Antibody substitutions against an archaeal aromatic ring hydroxylase

The target is an aromatic ring hydroxylase from Archaea, possibly just one domain of it: MVKEEEVWKVLRGIVDPEIGANLVDLGLIYEVRVDNGKDIYVKMTLTIPGCPLMNVLPAMVEEKLSQLEGVGKITVQLTFDPPWTPDRMSKELRELYGW

The starting antibody Fv, with heavy (H:) and light (L:) chains each numbered sequentially: VH: EVQLQESGPSLVKPSQTLSLTCSVTGDSVTRAAWSWIRKFPGNKLEYMGYIHPFGTTYYHPSLKSRISITRDTSKNQYYLQLNSVTTEDTATYYCARIVSYYWGQGTSVTVSS VL: DIVLTQSPATLSVTPGDSVSLSCRASQSVSNLLHWYQQKSHESPRLLIKYATTLHSGIPSRFSGSGSGTDFTLSINSVETEDFGMYFCQQLNSLPWTFGGGTKLEIK

Folding the sequences together gives this model.
């Protein structure tokens, strides 16, 4: 049975290779939902639409989540509305970059 | 409310450098990505590039050898520098917040001898 | 680069008419397409974001449809303030590109 907290833990282990910080701390994850204890939905964004990572990061998310025991269907939705802003980063990351 | 205002020369001679300033109010130049867009005679729009909140830049490949976008956080401004201009660089230049939800008024630049 | 082709180049209408403006992409841009209006001596104004989402403050007579390569901006009952240029922009791939525009003018 997949729990939402397990999904968040996996997502924190995924690093944006251009920035060097994990997806959760960057504020790139807009929504996580687990249906029927197995089916995972993730809504996520990127800092800039149309960048080379547009197909790479969602694929990495799907790949890592597929390794969870008992997982069913995985849906990763990429959106740019609302657009990402630095305000979505964790407090620690904002302090590191001086925001 | 976010406001953007372009400033700089309206006339530049060929082979010189075009330098424009965008003054931003109502938002911080470090808290969004900020761009330059130009409109040629004949209504053709070209996305020139942007500066990211992390300070990295993107430039249109056709301009990459001549363009620079920088910012000054203390003045809340960002800048366009376009080197070695020709008459083909004659256009109205806009600053804009990415993804172009807010545009400046535009400044007309003529490149002529 | 992704080429956006807008048609028609000019559309002459009487206030009260309903119209559709076309934007076609040379390859799929998913839903990453915006529509702008630009009146004489003004900056572009965002009308529709992500193909179908009406931007805040834009009158509901404007709507967008399509995905992939074929997109339409519709204006139901054109008002005199709507005359001007209309541009589409794709944000699927850098460099981001604009269409050549459609001029909406009074008949």
């Amino acid at each position: 049975m997949v729990k939402e907290e397990e999904v968040w833990k996996v997502l924190r282990g995924i690093v944006d290779p251009e920035i060097g910080a994990n997806l959760v701390d960057l504020g790139l994850i807009y929504e996580v939902r687990v249906d029927n204890g197995k089916d995972i939905y993730v809504k996520m964004t990127l800092t800039i639409p149309g960048c080379p990572l547009m197909n790479v990061l969602p694929a990495m998310v799907e790949e890592k989540l597929s390794q969870l025991e008992g997982v069913g269907k995985i849906t990763v939705q990429l959106t740019f509305d609302p657009p990402w802003t630095p305000d979505r980063m964790s407090k620690e990351l904002r302090e590191l970059y001086g925001w | 409310e976010v406001q953007l205002q372009e400033s700089g020369p309206s006339l530049v001679k060929p082979s010189q450098t075009l330098s424009l300033t965008c003054s931003v109010t109502g938002d911080s130049v470090t808290r969004a990505a900020w761009s330059w867009i130009r409109k040629f005679p004949g209504n053709k729009l070209e996305y020139m590039g942007y500066i990211h909140p992390f300070g990295t830049t993107y430039y249109h490949p056709s301009l990459k050898s001549r363009i620079s976008i920088t910012r000054d956080t203390s003045k809340n401004q960002y800048y366009l520098q376009l080197n070695s201009v020709t008459t083909e660089d004659t256009a109205t230049y806009y600053c804009a917040r990415i993804v172009s939800y807010y545009w400046g008024q535009g400044t007309s630049v003529t490149v002529s001898s | 680069d992704i080429v956006l082709t807008q048609s028609p180049a000019t559309l002459s209408v009487t206030p009260g008419d309903s119209v559709s403006l076309s934007c076609r992409a040379s390859q799929s841009v998913s839903n990453l397409l915006h529509w702008y209006q630009q009146k004489s001596h003004e900056s572009p104004r965002l009308l529709i974001k992500y193909a179908t989402t009406l931007h805040s403050g834009i009158p509901s007579r404007f709507s967008g449809s399509g995905s992939g390569t074929d997109f339409t901006l519709s204006i139901n009952s054109v008002e005199t303030e709507d005359f001007g240029m209309y541009f589409c922009q794709q944000l699927n791939s850098l460099p981001w590109t604009f269409g050549g525009g459609t001029k909406l003018e009074i008949k």

All structures and outcomes here are computed predictions about the binding interface, not measurements.

What happens with aspartate in place of H:Tyr50 in CDR-H2 and histidine in place of L:Ser93 in CDR-L3? The starting design cannot be placed reliably on the target, so their contacts are unknown.

Result: The pair is expected to hurt, and the starting design remains the current lead. Placement is still uncertain, leaving no structural explanation.

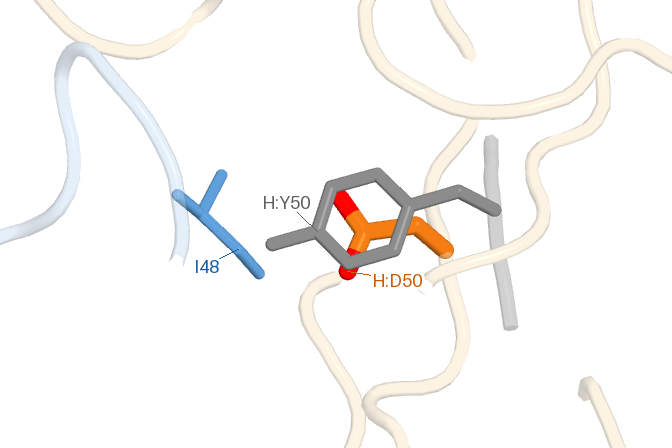
Aspartate in place of H:Tyr50 near the target's Ile48, with the old side chain gray, the new one orange and target residues blue. In every panel, a dashed line is a polar contact in that particular model; some don't hold up in repeat predictions, and the text doesn't count them.

What does glutamine in place of L:Ser30 do? This CDR-L1 serine likewise has no known contacts.

Result: Predicted affinity is higher, and this becomes the current lead. Glutamine grazes the target's helical Met54. Its longer reach may help, though so light a contact explains little.

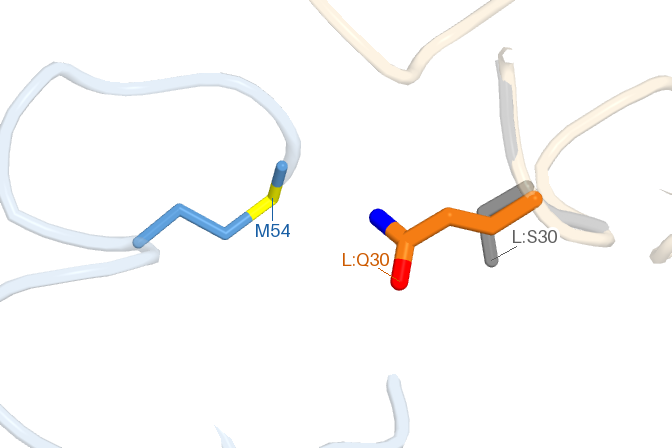
Glutamine in place of L:Ser30, with the target's Met54.

How does phenylalanine fare in place of L:Leu94? The CDR-L3 leucine brushes the target's Gly50 and Cys51.

Result: The design is predicted to bind worse and is set aside. It loses its defined position, perhaps because a rigid ring fits poorly against this target loop.

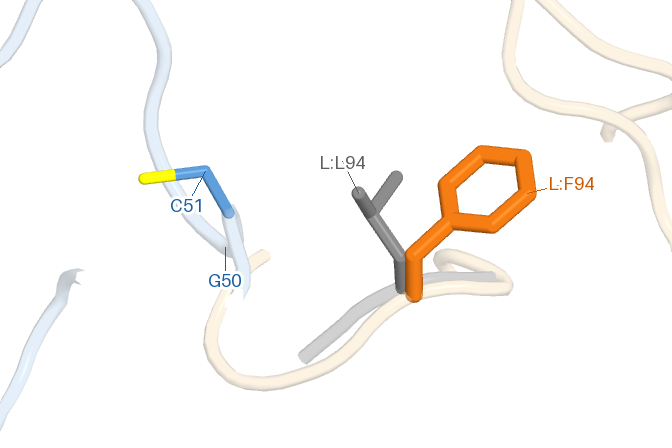
Phenylalanine in place of L:Leu94, with the target's Gly50 and Cys51.

What about phenylalanine in place of L:Asn92 with glycine in place of L:Ser93? Both CDR-L3 residues lightly touch the target's Gly50, and the asparagine also reaches its Met54.

Result: The design is far less likely to bind, by the model, and is dropped. No reliable placement emerges. Added bulk or a looser backbone could be responsible, but the two cannot be separated.

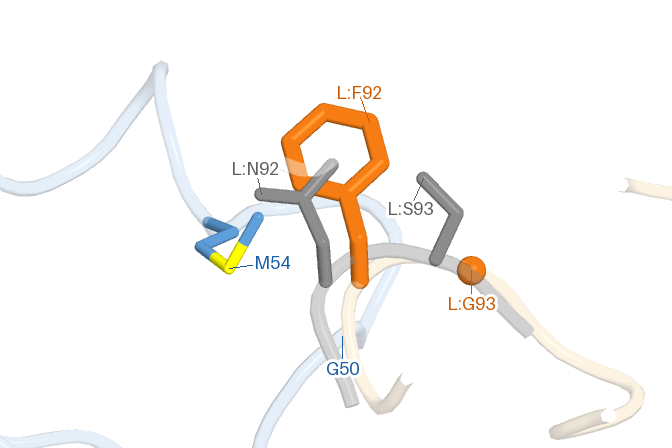
Phenylalanine in place of L:Asn92 and glycine in place of L:Ser93, with the target's Gly50 and Met54.

What follows from tyrosine in place of L:Trp96? This CDR-L3 tryptophan lies against the target's Ile48 and Pro49 and hydrogen-bonds to that proline's backbone.

Result: Predicted affinity is much higher, making this the current lead. Tyrosine keeps both interactions with Pro49, while H:Ile98 now meets the target's Ile48. The smaller ring probably lets both chains settle around this loop.

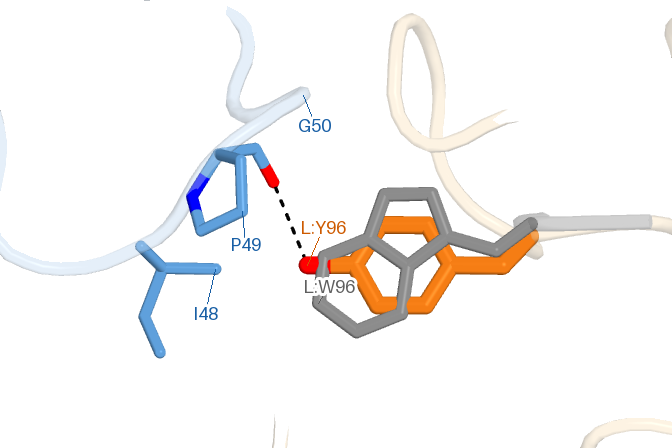
Tyrosine in place of L:Trp96, with the target's Ile48, Pro49 and Gly50.

What is the effect of aspartate in place of L:Lys49? This framework lysine forms a salt bridge with the target's Asp81.

Result: The substitution is predicted to be damaging, so lysine stays. Aspartate makes no lasting contact, and the charge reversal probably turns attraction into repulsion.

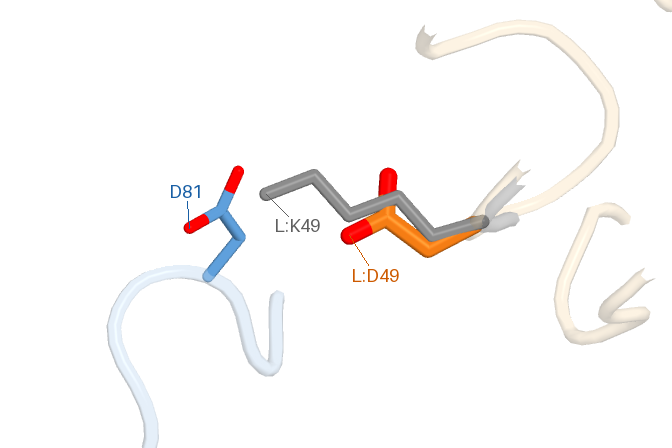
Aspartate in place of L:Lys49, with the target's Asp81.

How about isoleucine in place of L:Tyr50? The CDR-L2 tyrosine rests on the target's Phe80 and Asp81 and hydrogen-bonds to the Phe80 backbone.

Result: Predicted affinity is lower, and the current lead stands. Isoleucine holds neither residue, perhaps because a side chain branched so near the backbone reaches them poorly.

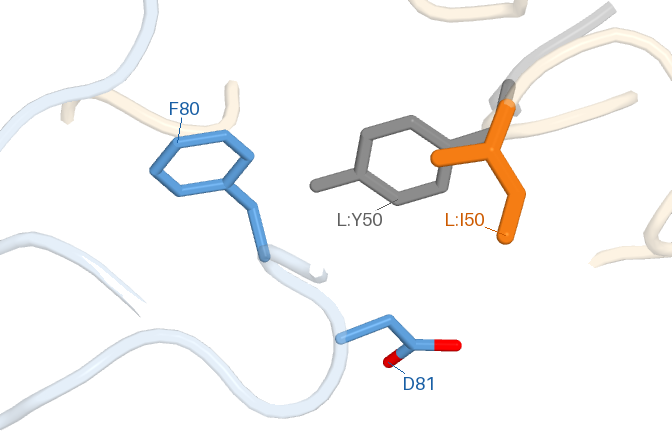
Isoleucine in place of L:Tyr50, with the target's Phe80 and Asp81.

What comes of arginine in place of H:Tyr50 together with phenylalanine in place of L:Tyr96? The heavy-chain tyrosine sits against the target's Ile48, while the light-chain one contacts and hydrogen-bonds to its Pro49.

Result: The pair is expected to hurt badly, and both tyrosines stay. The model can no longer place the antibody dependably. Arginine brings charge to a hydrophobic contact and phenylalanine lacks the bonding hydroxyl, so either could contribute.

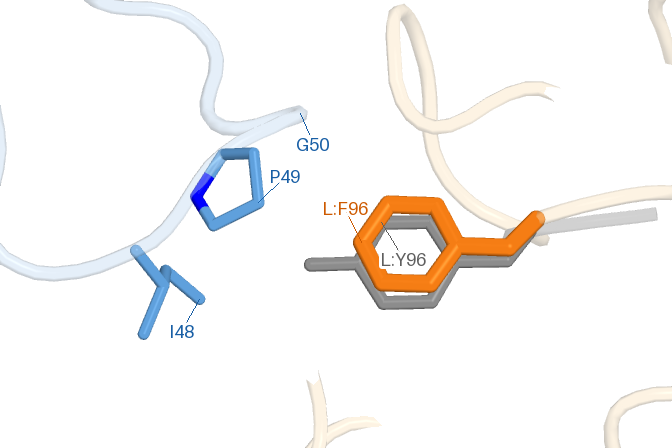
Phenylalanine in place of L:Tyr96, with the target's Ile48, Pro49 and Gly50.

What does arginine in place of H:Ala33 do? This small CDR-H1 residue just reaches the target's Ile48.

Result: The design is predicted to bind far worse and is discarded. Its placement becomes uncertain, suggesting that a long, charged side chain does not fit beside this hydrophobic residue.

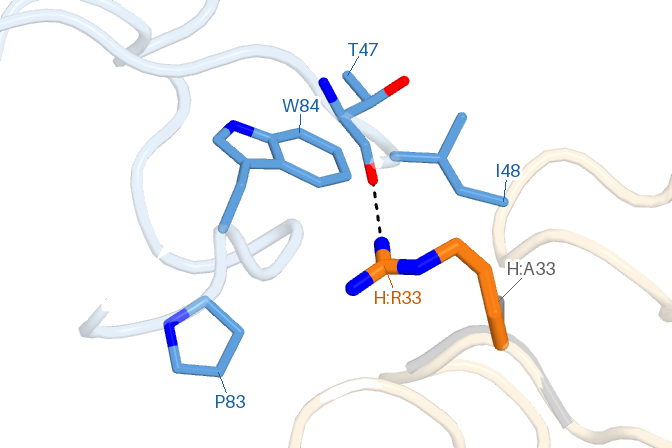
Arginine in place of H:Ala33, with the target's Thr47, Ile48, Pro83 and Trp84.

What happens with valine in place of H:Thr30? The CDR-H1 threonine makes glancing contact with the target's Pro86 and Trp99.

Result: Binding is less likely, by the model, so threonine stays. Valine leans on the target's Trp99 and hydrogen-bonds to it through its own backbone. These contacts do not explain the decline, though the lost hydroxyl may matter.

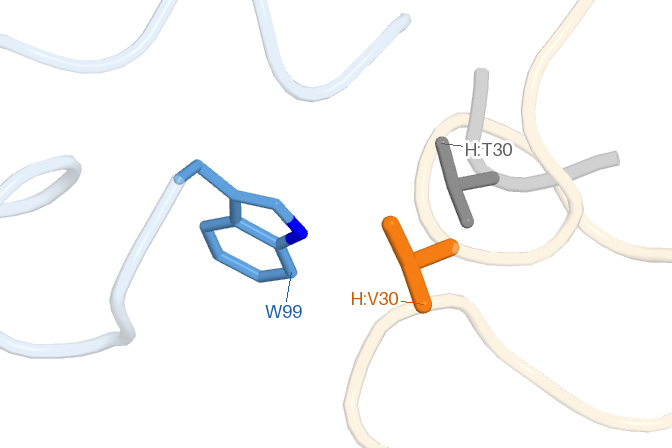
Valine in place of H:Thr30, with the target's Trp99.

How does phenylalanine fare in place of H:Val99? This CDR-H3 valine nestles against the target's Pro49.

Result: The substitution is predicted to be tolerated, with no clear gain, and is not kept. The ring covers the target's Pro49, Phe80 and Pro83, but L:Lys49 loses its salt bridge. Gain and loss may cancel.

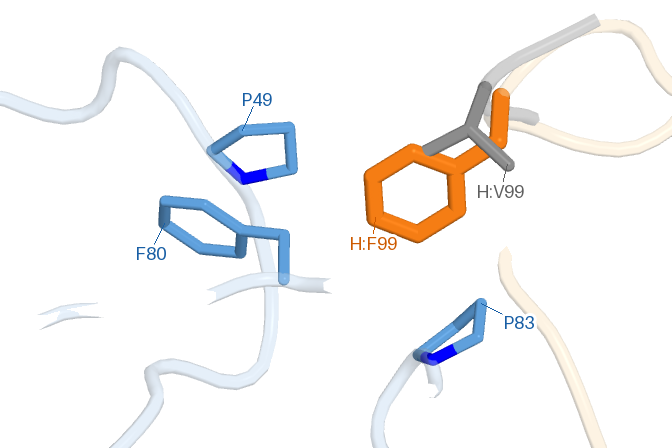
Phenylalanine in place of H:Val99, with the target's Pro49, Phe80 and Pro83.

What about glutamate in place of H:Tyr101? The CDR-H3 tyrosine only skims the target's Asp81.

Result: The substitution is predicted to be advantageous and joins the current lead. Glutamate has no persistent target contact, so the contacts leave the gain unexplained.

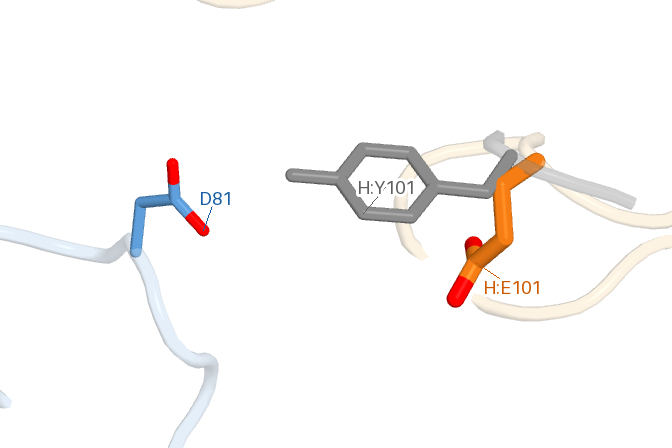
Glutamate in place of H:Tyr101, with the target's Asp81.

What is the effect of leucine in place of L:Tyr50? The tyrosine still lies on the target's Phe80 and Asp81, with its hydrogen bond to Phe80.

Result: Predicted affinity is about the same, and tyrosine stays. Leucine holds only Asp81, while H:Ile98 gains the target's Pro49 and H:His52 loses its Ile48. Branching farther out may let leucine reach where isoleucine does not, although the current lead has changed between these steps.

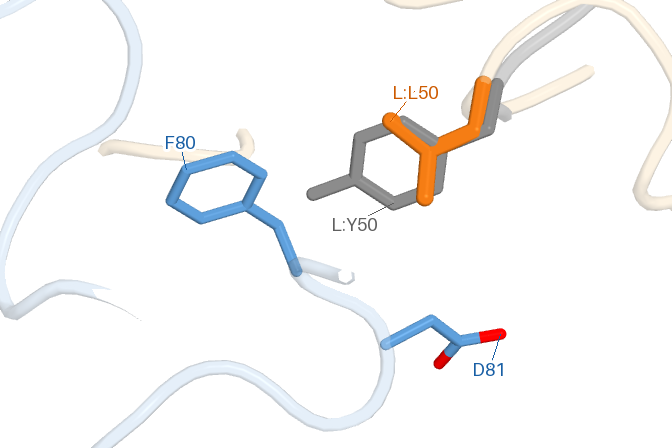
Leucine in place of L:Tyr50, with the target's Phe80 and Asp81.

What follows from asparagine in place of H:Trp34 with phenylalanine in place of L:Tyr50? The CDR-H1 tryptophan has no regular target contact, while the tyrosine has those just described.

Result: The design is predicted to bind better and becomes the current lead. Asparagine stays off the target, and phenylalanine covers Phe80 and Asp81 without the hydrogen bond, which therefore seems dispensable. H:Val99 now meets the target's Ile48 as H:His52 and H:Ile98 leave it, the latter gaining its Pro83. Neither substitution can be credited alone.

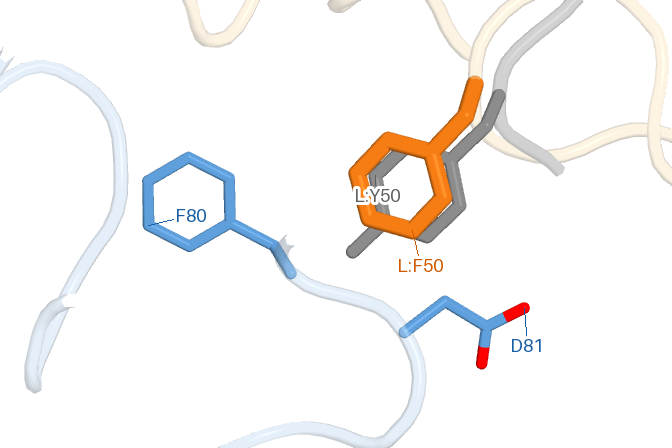
Phenylalanine in place of L:Tyr50, with the target's Phe80 and Asp81.

What comes of leucine in place of H:Pro53 with tryptophan in place of H:Val99? The CDR-H2 proline sits against the target's Trp84, Pro86 and Trp99, and the valine against its Ile48.

Result: Predicted affinity is much lower, and neither is kept. Leucine retains the proline's partners, and tryptophan spreads over the target's Pro49, Phe80 and Pro83. Neighboring contacts shift and, as with phenylalanine here, L:Lys49 loses its salt bridge. Crowding or the loss of proline's rigidity may be the cause.

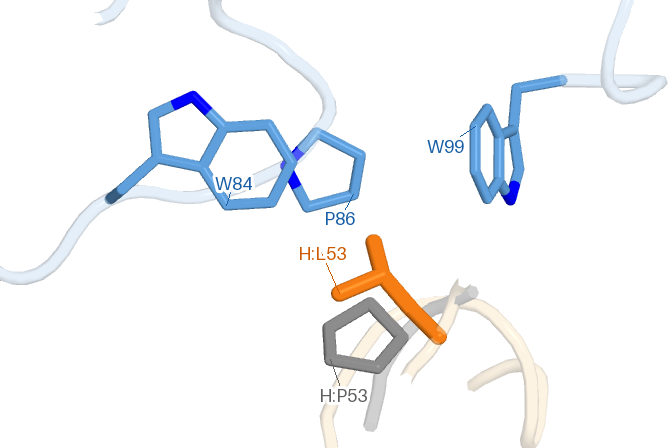
Leucine in place of H:Pro53, with the target's Trp84, Pro86 and Trp99.

What happens with tryptophan back in place of L:Tyr96? The tyrosine rests on the target's Pro49 and hydrogen-bonds to its backbone.

Result: The reversal is expected to hurt, so tyrosine stays. Tryptophan touches the target's Ile48 and Pro49, this time without the hydrogen bond, and H:Val99 loses Ile48. The larger ring again seems to keep CDR-H3 from that residue.

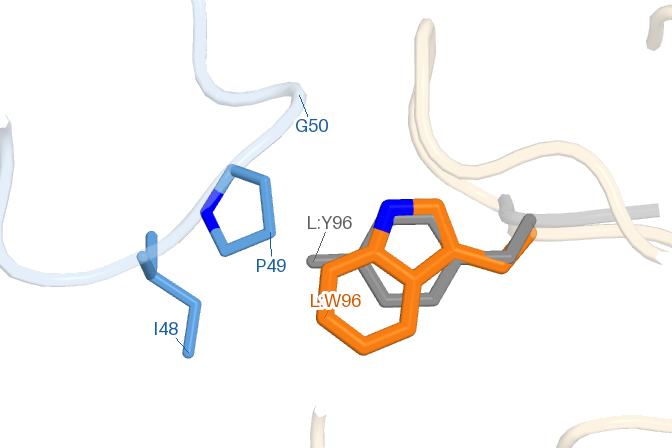
Tryptophan in place of L:Tyr96, with the target's Ile48, Pro49 and Gly50.

The best design carries L:Gln30, L:Phe50, L:Tyr96, H:Asn34 and H:Glu101. It has a confidently modelled interface and is predicted to bind far better than the start: VH: EVQLQESGPSLVKPSQTLSLTCSVTGDSVTRAANSWIRKFPGNKLEYMGYIHPFGTTYYHPSLKSRISITRDTSKNQYYLQLNSVTTEDTATYYCARIVSEYWGQGTSVTVSS VL: DIVLTQSPATLSVTPGDSVSLSCRASQSVQNLLHWYQQKSHESPRLLIKFATTLHSGIPSRFSGSGSGTDFTLSINSVETEDFGMYFCQQLNSLPYTFGGGTKLEIK

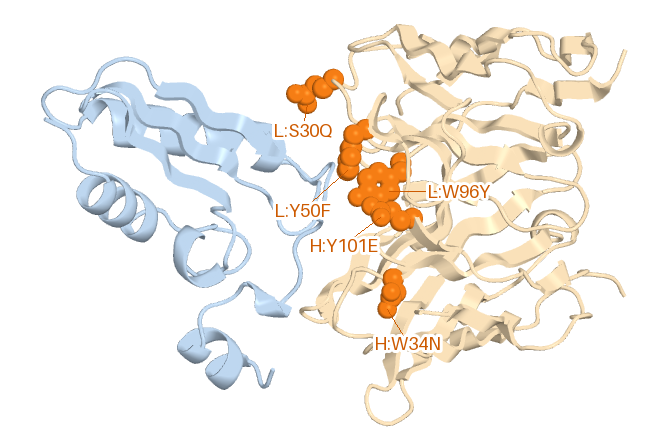
The final complex, with the target pale blue, the binder pale orange and side chains that differ from the start as orange spheres.

What does this target want from a binder? The predictions favor moderately sized, uncharged side chains around its Thr47 to Gly50 loop. L:Tyr96 offers a ring and a hydrogen bond to Pro49, H:Tyr50 and H:Val99 cover Ile48, and H:His52 hydrogen-bonds to Thr47. L:Leu91 and L:Leu94 add hydrophobic contact, the former also bonding backbone to backbone with Gly50.

At the target's Phe80 and Asp81, the predictions favor a ring such as L:Phe50 beside the positive L:Lys49, with L:Leu32 bridging Phe80 and Met54 and H:Ile98 on Pro83. Hydrophobic H:Pro53 and H:Phe54 cover the patch around the target's Trp84 and Trp99, while polar H:Thr30 hydrogen-bonds to that Trp99 and H:Arg31 pairs with its Asp87.

The predictions disfavor arginine at H:33, aspartate at L:49, isoleucine at L:50, valine at H:30 and larger side chains at L:94 or L:96. Big rings at H:99 widen the contact but cost the salt bridge, with no predicted gain.